The target is a bacterial RCK N-terminal domain-containing protein: MKVVILGCGRSGASLALQLAAMNHQVTVIEKSPESLRRLGKTYPCRIVLGNGLDLDTLEKADIKDCNAFFAMTRGDNTNLMAAQIVQRNFRVERVAVKVADPLRAEAYRKLGLFTINAAALLAGMCRDWLLGEEFKPIDHYNVDGVEVEL

The starting design is a 74-residue minibinder: GPKIKFVLRVPAEPLLDIARKTKDPELKKMLEEQAKAILDFVAKHTDEEITEEDLDKVANKNFEIILKVTQAMN

Backbone model:
């Protein structure tokens, strides 16, 4: 598959390396050249330096021909807007969005975006592990709704 | 921050989608007014050239409305 990943933080880089090892065609969009170090030098990933909200950057990443898009920067607003551009303007069918704010994650999921709240998943899974409970489907954790202030 | 080329309608589209579907005339009016305000704000910049900071302001305002509406959909 052709895959575009926005953001080369820990989660974005990990996903890029895993998909490249499975022989997917991976393009990573990142604003900061320093973040690209997470990919190493031996993995075949295409790099586009730029802002994921910029149409020129998305075109350089061949977004119109990709099978899946992942918005995985640290910024919820950036991730959600990029995902909407890719889904609505470029009509990519498989779009996943990292969203840290549980209220944003739930709201935009109701609007048709597949949102993933990494902090809510981790916290919920740790709670269930402590209580001896089975791990639940992702949607159960995404809606646990406890907002944490910085 | 640096200016980027952006799809000017994207921040307003979720609000317009809900406005088309709802049978509540007060909600419909509120959503259309907010969508218009977003489009007017974006139009004050050159077409497809807006800063990420300006988009962040739009995104936060848009989220306030989206949250209210999506909670009411339950």
């Amino acid at each position: 598959m052709k895959v575009v990943i926005l953001g080369c933080g820990r989660s974005g880089a990990s996903l890029a390396l895993q998909l490249a090892a499975m022989n997917h065609q991976v393009t990573v969009i990142e604003k900061s050249p320093e973040s690209l170090r997470r990919l190493g030098k031996t993995y075949p990933c295409r790099i586009v330096l730029g802002n994921g909200l910029d149409l020129d950057t998305l075109e350089k990443a061949d977004i119109k021909d990709c099978n899946a898009f992942f918005a995985m920067t640290r910024g919820d607003n950036t991730n959600l807007m990029a995902a909407q551009i890719v889904q609505r303007n470029f009509r990519v069918e498989r779009v996943a969005v990292k969203v840290a704010d549980p209220l944003r994650a739930e709201a935009y999921r109701k609007l048709g975006l597949f949102t993933i709240n990494a902090a809510a998943l981790l916290a919920g899974m740790c709670r269930d592990w402590l209580l001896g409970e089975e791990f639940k489907p992702i949607d159960h954790y995404n809606v646990d709704g406890v907002e944490v202030e910085l | 921050g640096p200016k980027i080329k952006f799809v000017l309608r994207v921040p307003a589209e979720p609000l317009l989608d809900i406005a088309r579907k709802t049978k509540d005339p007060e909600l419909k009016k509120m959503l259309e007014e907010q969508a218009k305000a977003i489009l007017d704000f974006v139009a004050k910049h050159t077409d497809e050239e807006i800063t990420e900071e300006d988009l962040d302001k739009v995104a936060n305002k848009n989220f306030e409305i989206i949250l209210k509406v999506t909670q009411a959909m339950n």

The site is mostly helical. Target Leu53, Leu55, Met81 and Ile85 form one hydrophobic patch, and Leu103, Ala107, Tyr108 and Leu111 another, with polar residues such as Asp56, Asn77, Gln84, Arg88 and Arg104 around them. The binder meets this surface with its first and third helices. All structures and effects described here are computed predictions, evaluated at the interface rather than measured.

T70V, in the binder's third helix, leaves predicted binding about the same. Valine rests against target Ala107 and Lys110 as threonine does, but lacks its backbone hydrogen bond with Lys110, which therefore seems to matter little. Only improvements are carried forward, so the starting design remains the incumbent, the best design so far.

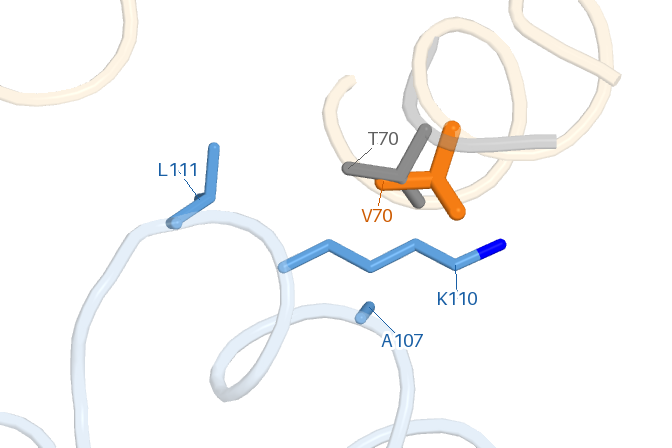
T70V beside target Ala107, Lys110 and Leu111, with the old side chain gray, the new one orange and target residues blue. Throughout, dashed lines are the polar contacts of just the one model drawn; the text counts only contacts that most of the models share.

F63M, in the same helix, is predicted to diminish binding. Methionine keeps contact with target Arg104 but trades Leu103 for Tyr108, and binder Asp56 loses its hydrogen bond to target Asn77. A broad, rigid ring probably seats this helix better than a flexible chain does. Phe63 stays.

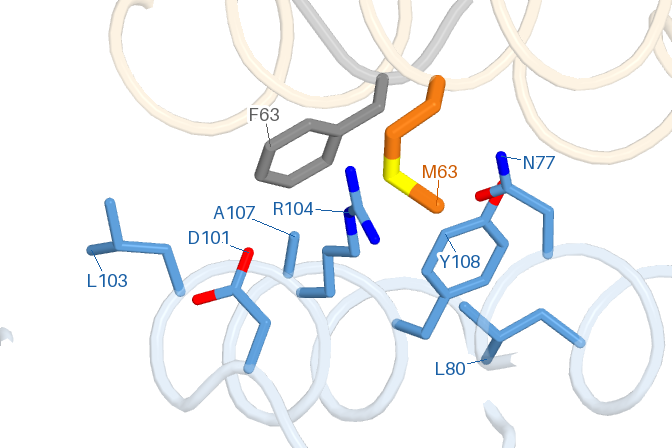
F63M among target residues including Leu103, Arg104 and Tyr108.

With P14V, in the first helix, predicted affinity rises. Valine retains the contact with target Gln84 and adds Arg88. Elsewhere, binder Phe6 reaches target Leu55, while binder Ile4 loses its contacts. Proline cannot donate a backbone hydrogen bond, so the gain may reflect a more regular helix as well as new packing. This mutant becomes the incumbent.

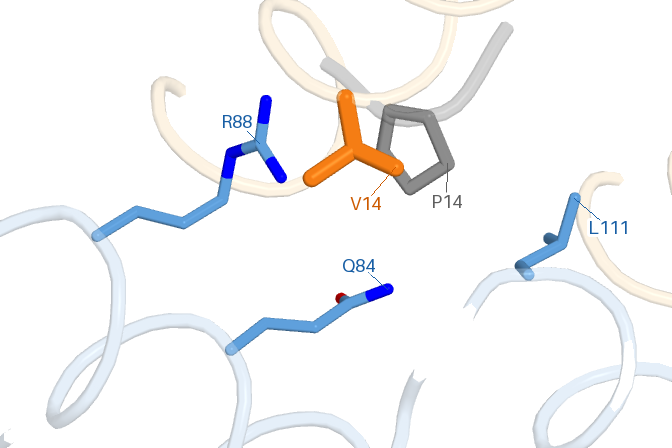
P14V with target Gln84, Arg88 and Leu111.

K3N, in the binder's N-terminal loop, has little effect on predicted affinity. Asparagine still touches target Leu55 but gives up the salt bridge to target Asp56, suggesting that this charge pair contributes little.

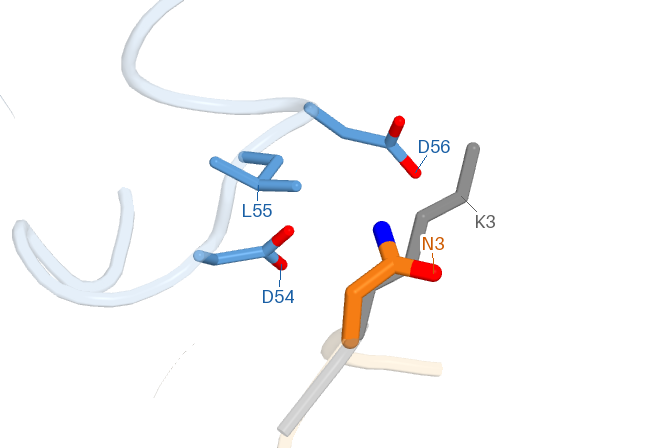
K3N near target Asp54, Leu55 and Asp56.

I4F, at the start of the first helix, is predicted to boost binding. The incumbent's isoleucine has no consistent partner, whereas the larger ring lies against target Asn51 and Leu53. Binder Glu52 also gains a hydrogen bond to target Asn51, and binder Leu55 a contact with target Met81, so the benefit may extend beyond the ring itself. I4F joins P14V in the incumbent.

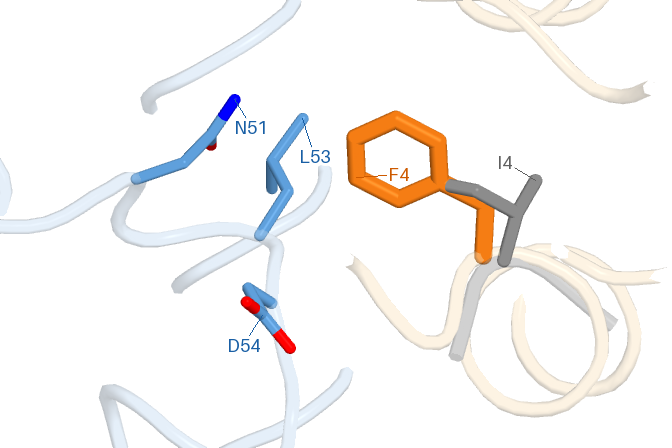
I4F beside target Asn51, Leu53 and Asp54.

Predicted binding holds steady with D17E, further along the first helix. Both acids form a salt bridge with target Arg88, whose flexible side chain can presumably accommodate either length.

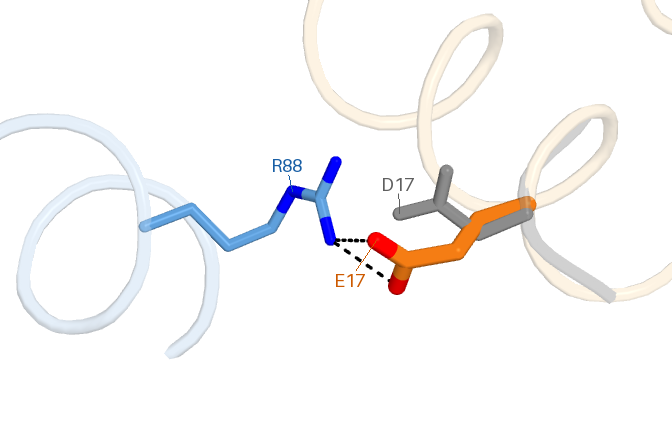
D17E with target Arg88.

L55I, in the binder's third helix, makes no appreciable difference to predicted affinity. The two isomers both touch target Leu53 and Met81, offering similar hydrophobic bulk despite their different branching.

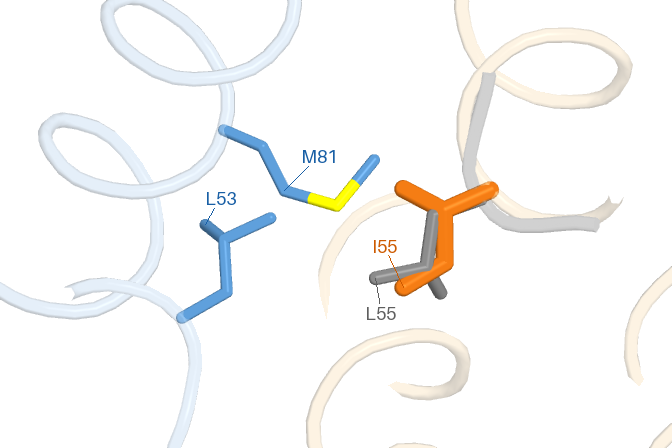
Binder mutation L55I with target Leu53 and Met81.

F4L leaves predicted affinity roughly level. Leucine fails to keep the ring's contacts with target Asn51 and Leu53, and two salt bridges disappear, binder Lys3 to target Asp56 and binder Glu52 to target Lys31. The contacts do not explain the tie, which cautions against treating the ring as essential. The incumbent keeps Phe4.

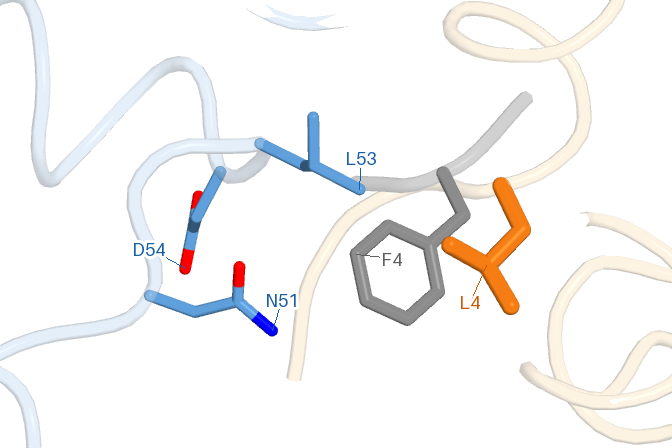
F4L near target Asn51, Leu53 and Asp54.

V14Q is predicted to bind about as well as the incumbent. Glutamine keeps the packing against target Arg88 and both touches and hydrogen-bonds to Gln84, while binder Lys3 loses its salt bridge. That two such different side chains perform alike suggests that the advantage at position 14 lies in replacing proline, in reaching Arg88, or in both.

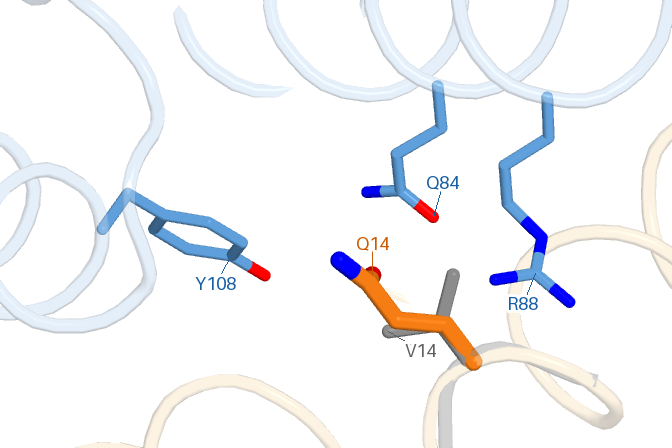
V14Q with target Gln84, Arg88 and Tyr108.

F6V/D17Q, a pair in the first helix, produces no clear shift in predicted binding. The smaller Val6 holds on to target Leu55 but no longer reaches Asn89, and Gln17 replaces the salt bridge to target Arg88 with a hydrogen bond. Binder Val10 picks up target Arg88, while binder Val7 loses target Leu53. The pair is tolerated, though the individual effects could offset each other.

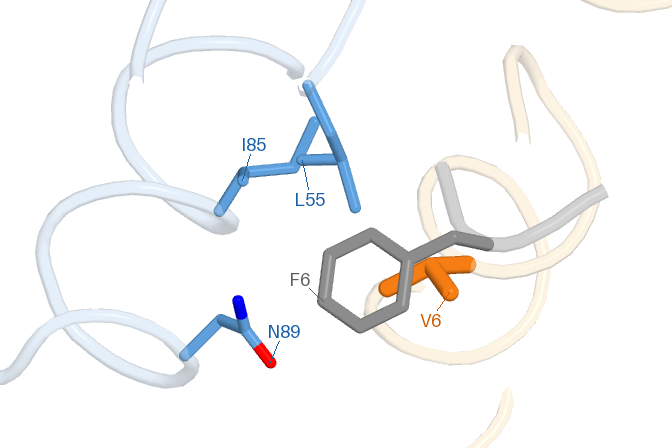
F6V beside target Leu55, Ile85 and Asn89.

For V10I/P11Q, also in the first helix, predicted affinity rises. Ile10 stays on target Ile85 but drops valine's contact with Gln84. Where Pro11 only grazes target Met81, glutamine lies against it and hydrogen-bonds to Gln84. Binder Phe6 and Ala59 gain contacts with target Ile85 and Met81, respectively. Glutamine's methylenes and amide plausibly suit this mixed surface, and removing a proline may help the helix, but neither mutation can be credited alone. Both enter the incumbent.

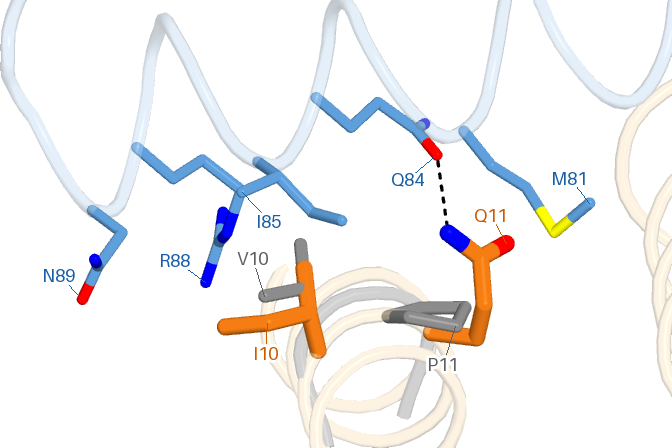
V10I/P11Q among target residues including Met81, Gln84 and Ile85.

N60D, in the third helix, is essentially neutral for predicted binding. Aspartate preserves the hydrogen bond to target Asn77 and turns the one with Arg104 into a salt bridge. The added attraction may be offset by the cost of stripping water from a charged group.

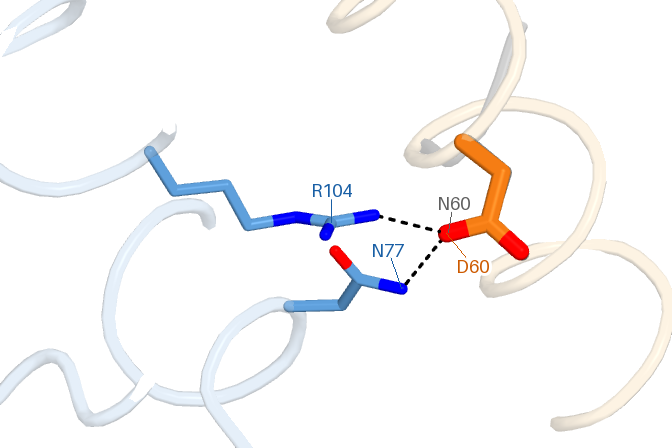
N60D with target Asn77 and Arg104.

P2K/I10D, spanning the N-terminal loop and first helix, leaves predicted affinity about where it is. Asp10 still touches target Ile85 and adds a salt bridge to Arg88 and a hydrogen bond to Asn89. Lys2, however, only brushes target Asp54, on which proline rests, and binder Lys3 loses its backbone hydrogen bond to that residue and its packing against target Asp56. Gains in the helix may cancel losses in the loop. Neither mutation is kept.

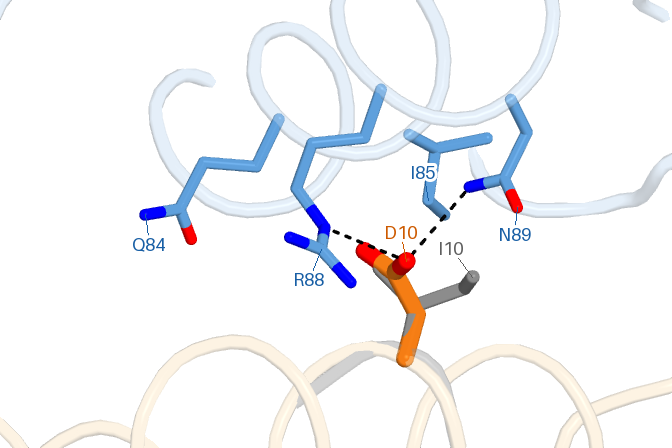
I10D with target Gln84, Ile85, Arg88 and Asn89.

Predicted affinity falls with F4E. Glutamate finds no lasting contact to replace the ring's with target Asn51. The adjoining loop also shifts: binder Pro2 leaves target Asp54, and binder Lys3 swaps its backbone hydrogen bond there for simple packing and stops resting against target Asp56. Since leucine also loses the ring's contacts without a penalty, charge is a likelier cause, as an acid would be poorly placed near target Asp54 and Asp56.

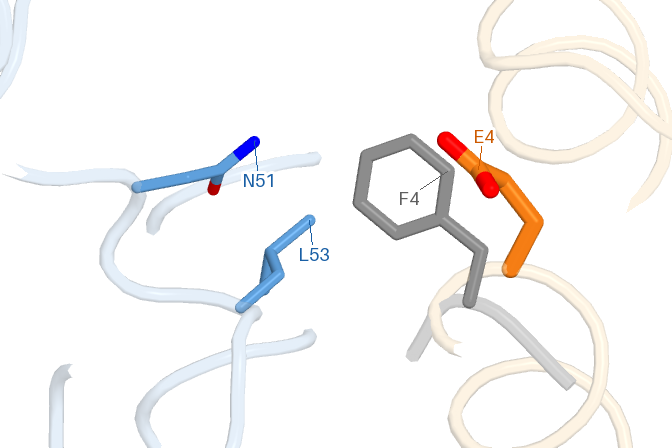
F4E near target Asn51 and Leu53.

L55W, in the binder's third helix, is predicted to diminish binding. Tryptophan keeps target Met81 and also reaches Leu53 and Asn77, and some contacts appear elsewhere. Yet binder Lys3 loses its backbone hydrogen bond to target Asp54, along with its packing and salt bridge to target Asp56. Given that isoleucine is tolerated, the bulky indole may alter how the binder sits, at a cost the added contacts do not repay.

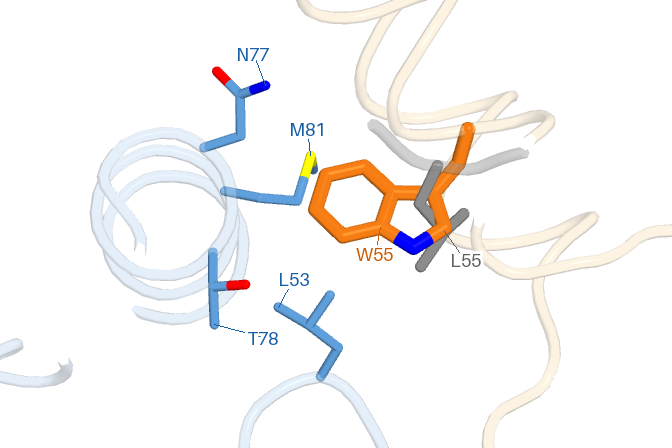
Binder mutation L55W with target Leu53, Asn77, Thr78 and Met81.

K3R scarcely moves predicted affinity. Arginine preserves the backbone hydrogen bond to target Asp54 and the salt bridge to target Asp56, while its packing shifts from that residue to target Leu55. The two basic side chains appear interchangeable here.

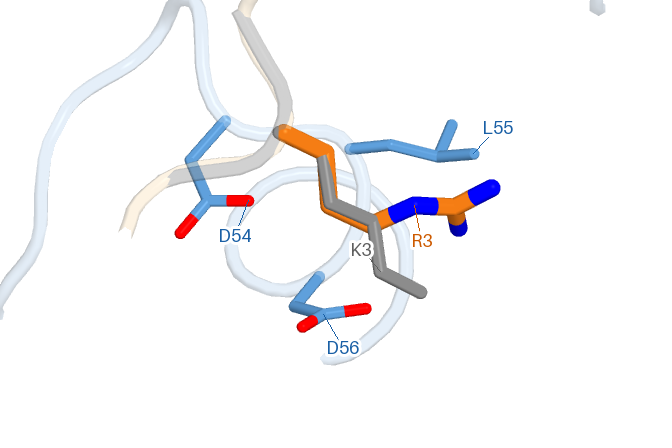
K3R beside target Asp54, Leu55 and Asp56.

With D56E, in the binder's third helix, predicted binding is much the same. Glutamate maintains the hydrogen bond to target Asn77, and its longer chain also leans against that residue, to no evident benefit.

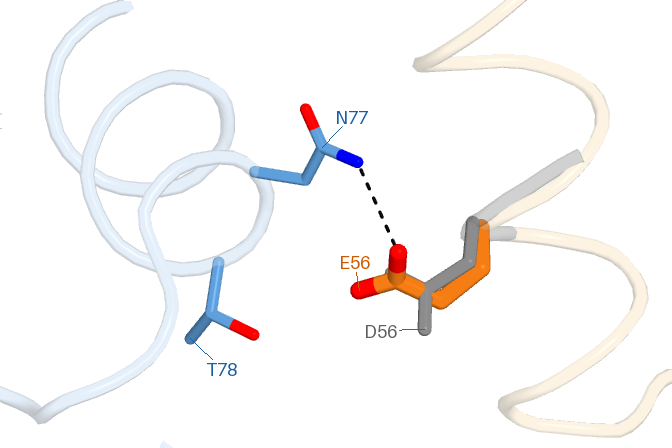
Binder mutation D56E with target Asn77 and Thr78.

The best design overall is I4F/V10I/P11Q/P14V, which has a confidently modelled interface and is predicted to bind far better than the start: GPKFKFVLRIQAEVLLDIARKTKDPELKKMLEEQAKAILDFVAKHTDEEITEEDLDKVANKNFEIILKVTQAMN

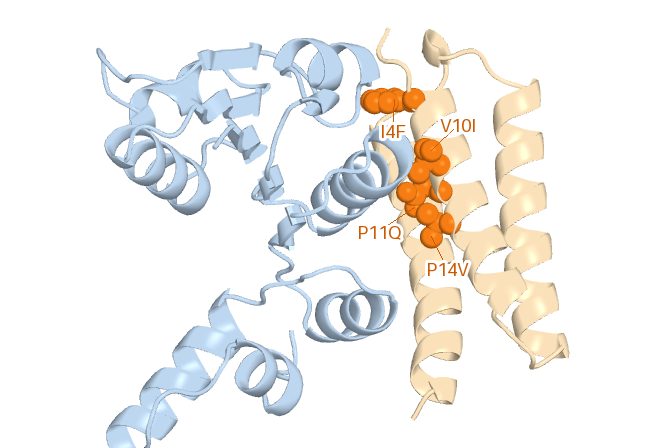
The final complex, with the target pale blue, the binder pale orange and the side chains changed by I4F/V10I/P11Q/P14V as orange spheres.

The predictions favor a first helix that covers target Leu53, Leu55, Met81 and Ile85 with binder Phe6, Val7 and Ile10. They favor replacing its prolines with side chains that reach the target: glutamine at 11, tested only alongside Ile10, for Met81 and Gln84, and valine or glutamine at 14 for Gln84 and Arg88. Binder position 4 does best with phenylalanine or leucine. Binder Glu13 and Asp17 pair with target Arg88, although position 17 tolerates some variation.

On the third helix, the predictions favor a medium-sized aliphatic residue at 55 against target Met81, and phenylalanine over methionine at 63 against target Leu103 and Arg104. Hydrogen-bonding side chains at binder positions 56 and 60 engage target Asn77, while binder Ile66 and Thr70 cover the patch around target Ala107, Tyr108 and Leu111. The choices to avoid are glutamate at 4, proline at 14, tryptophan at 55 and methionine at 63. An extra salt bridge or hydrogen bond is not, by itself, a reliable route to higher predicted affinity.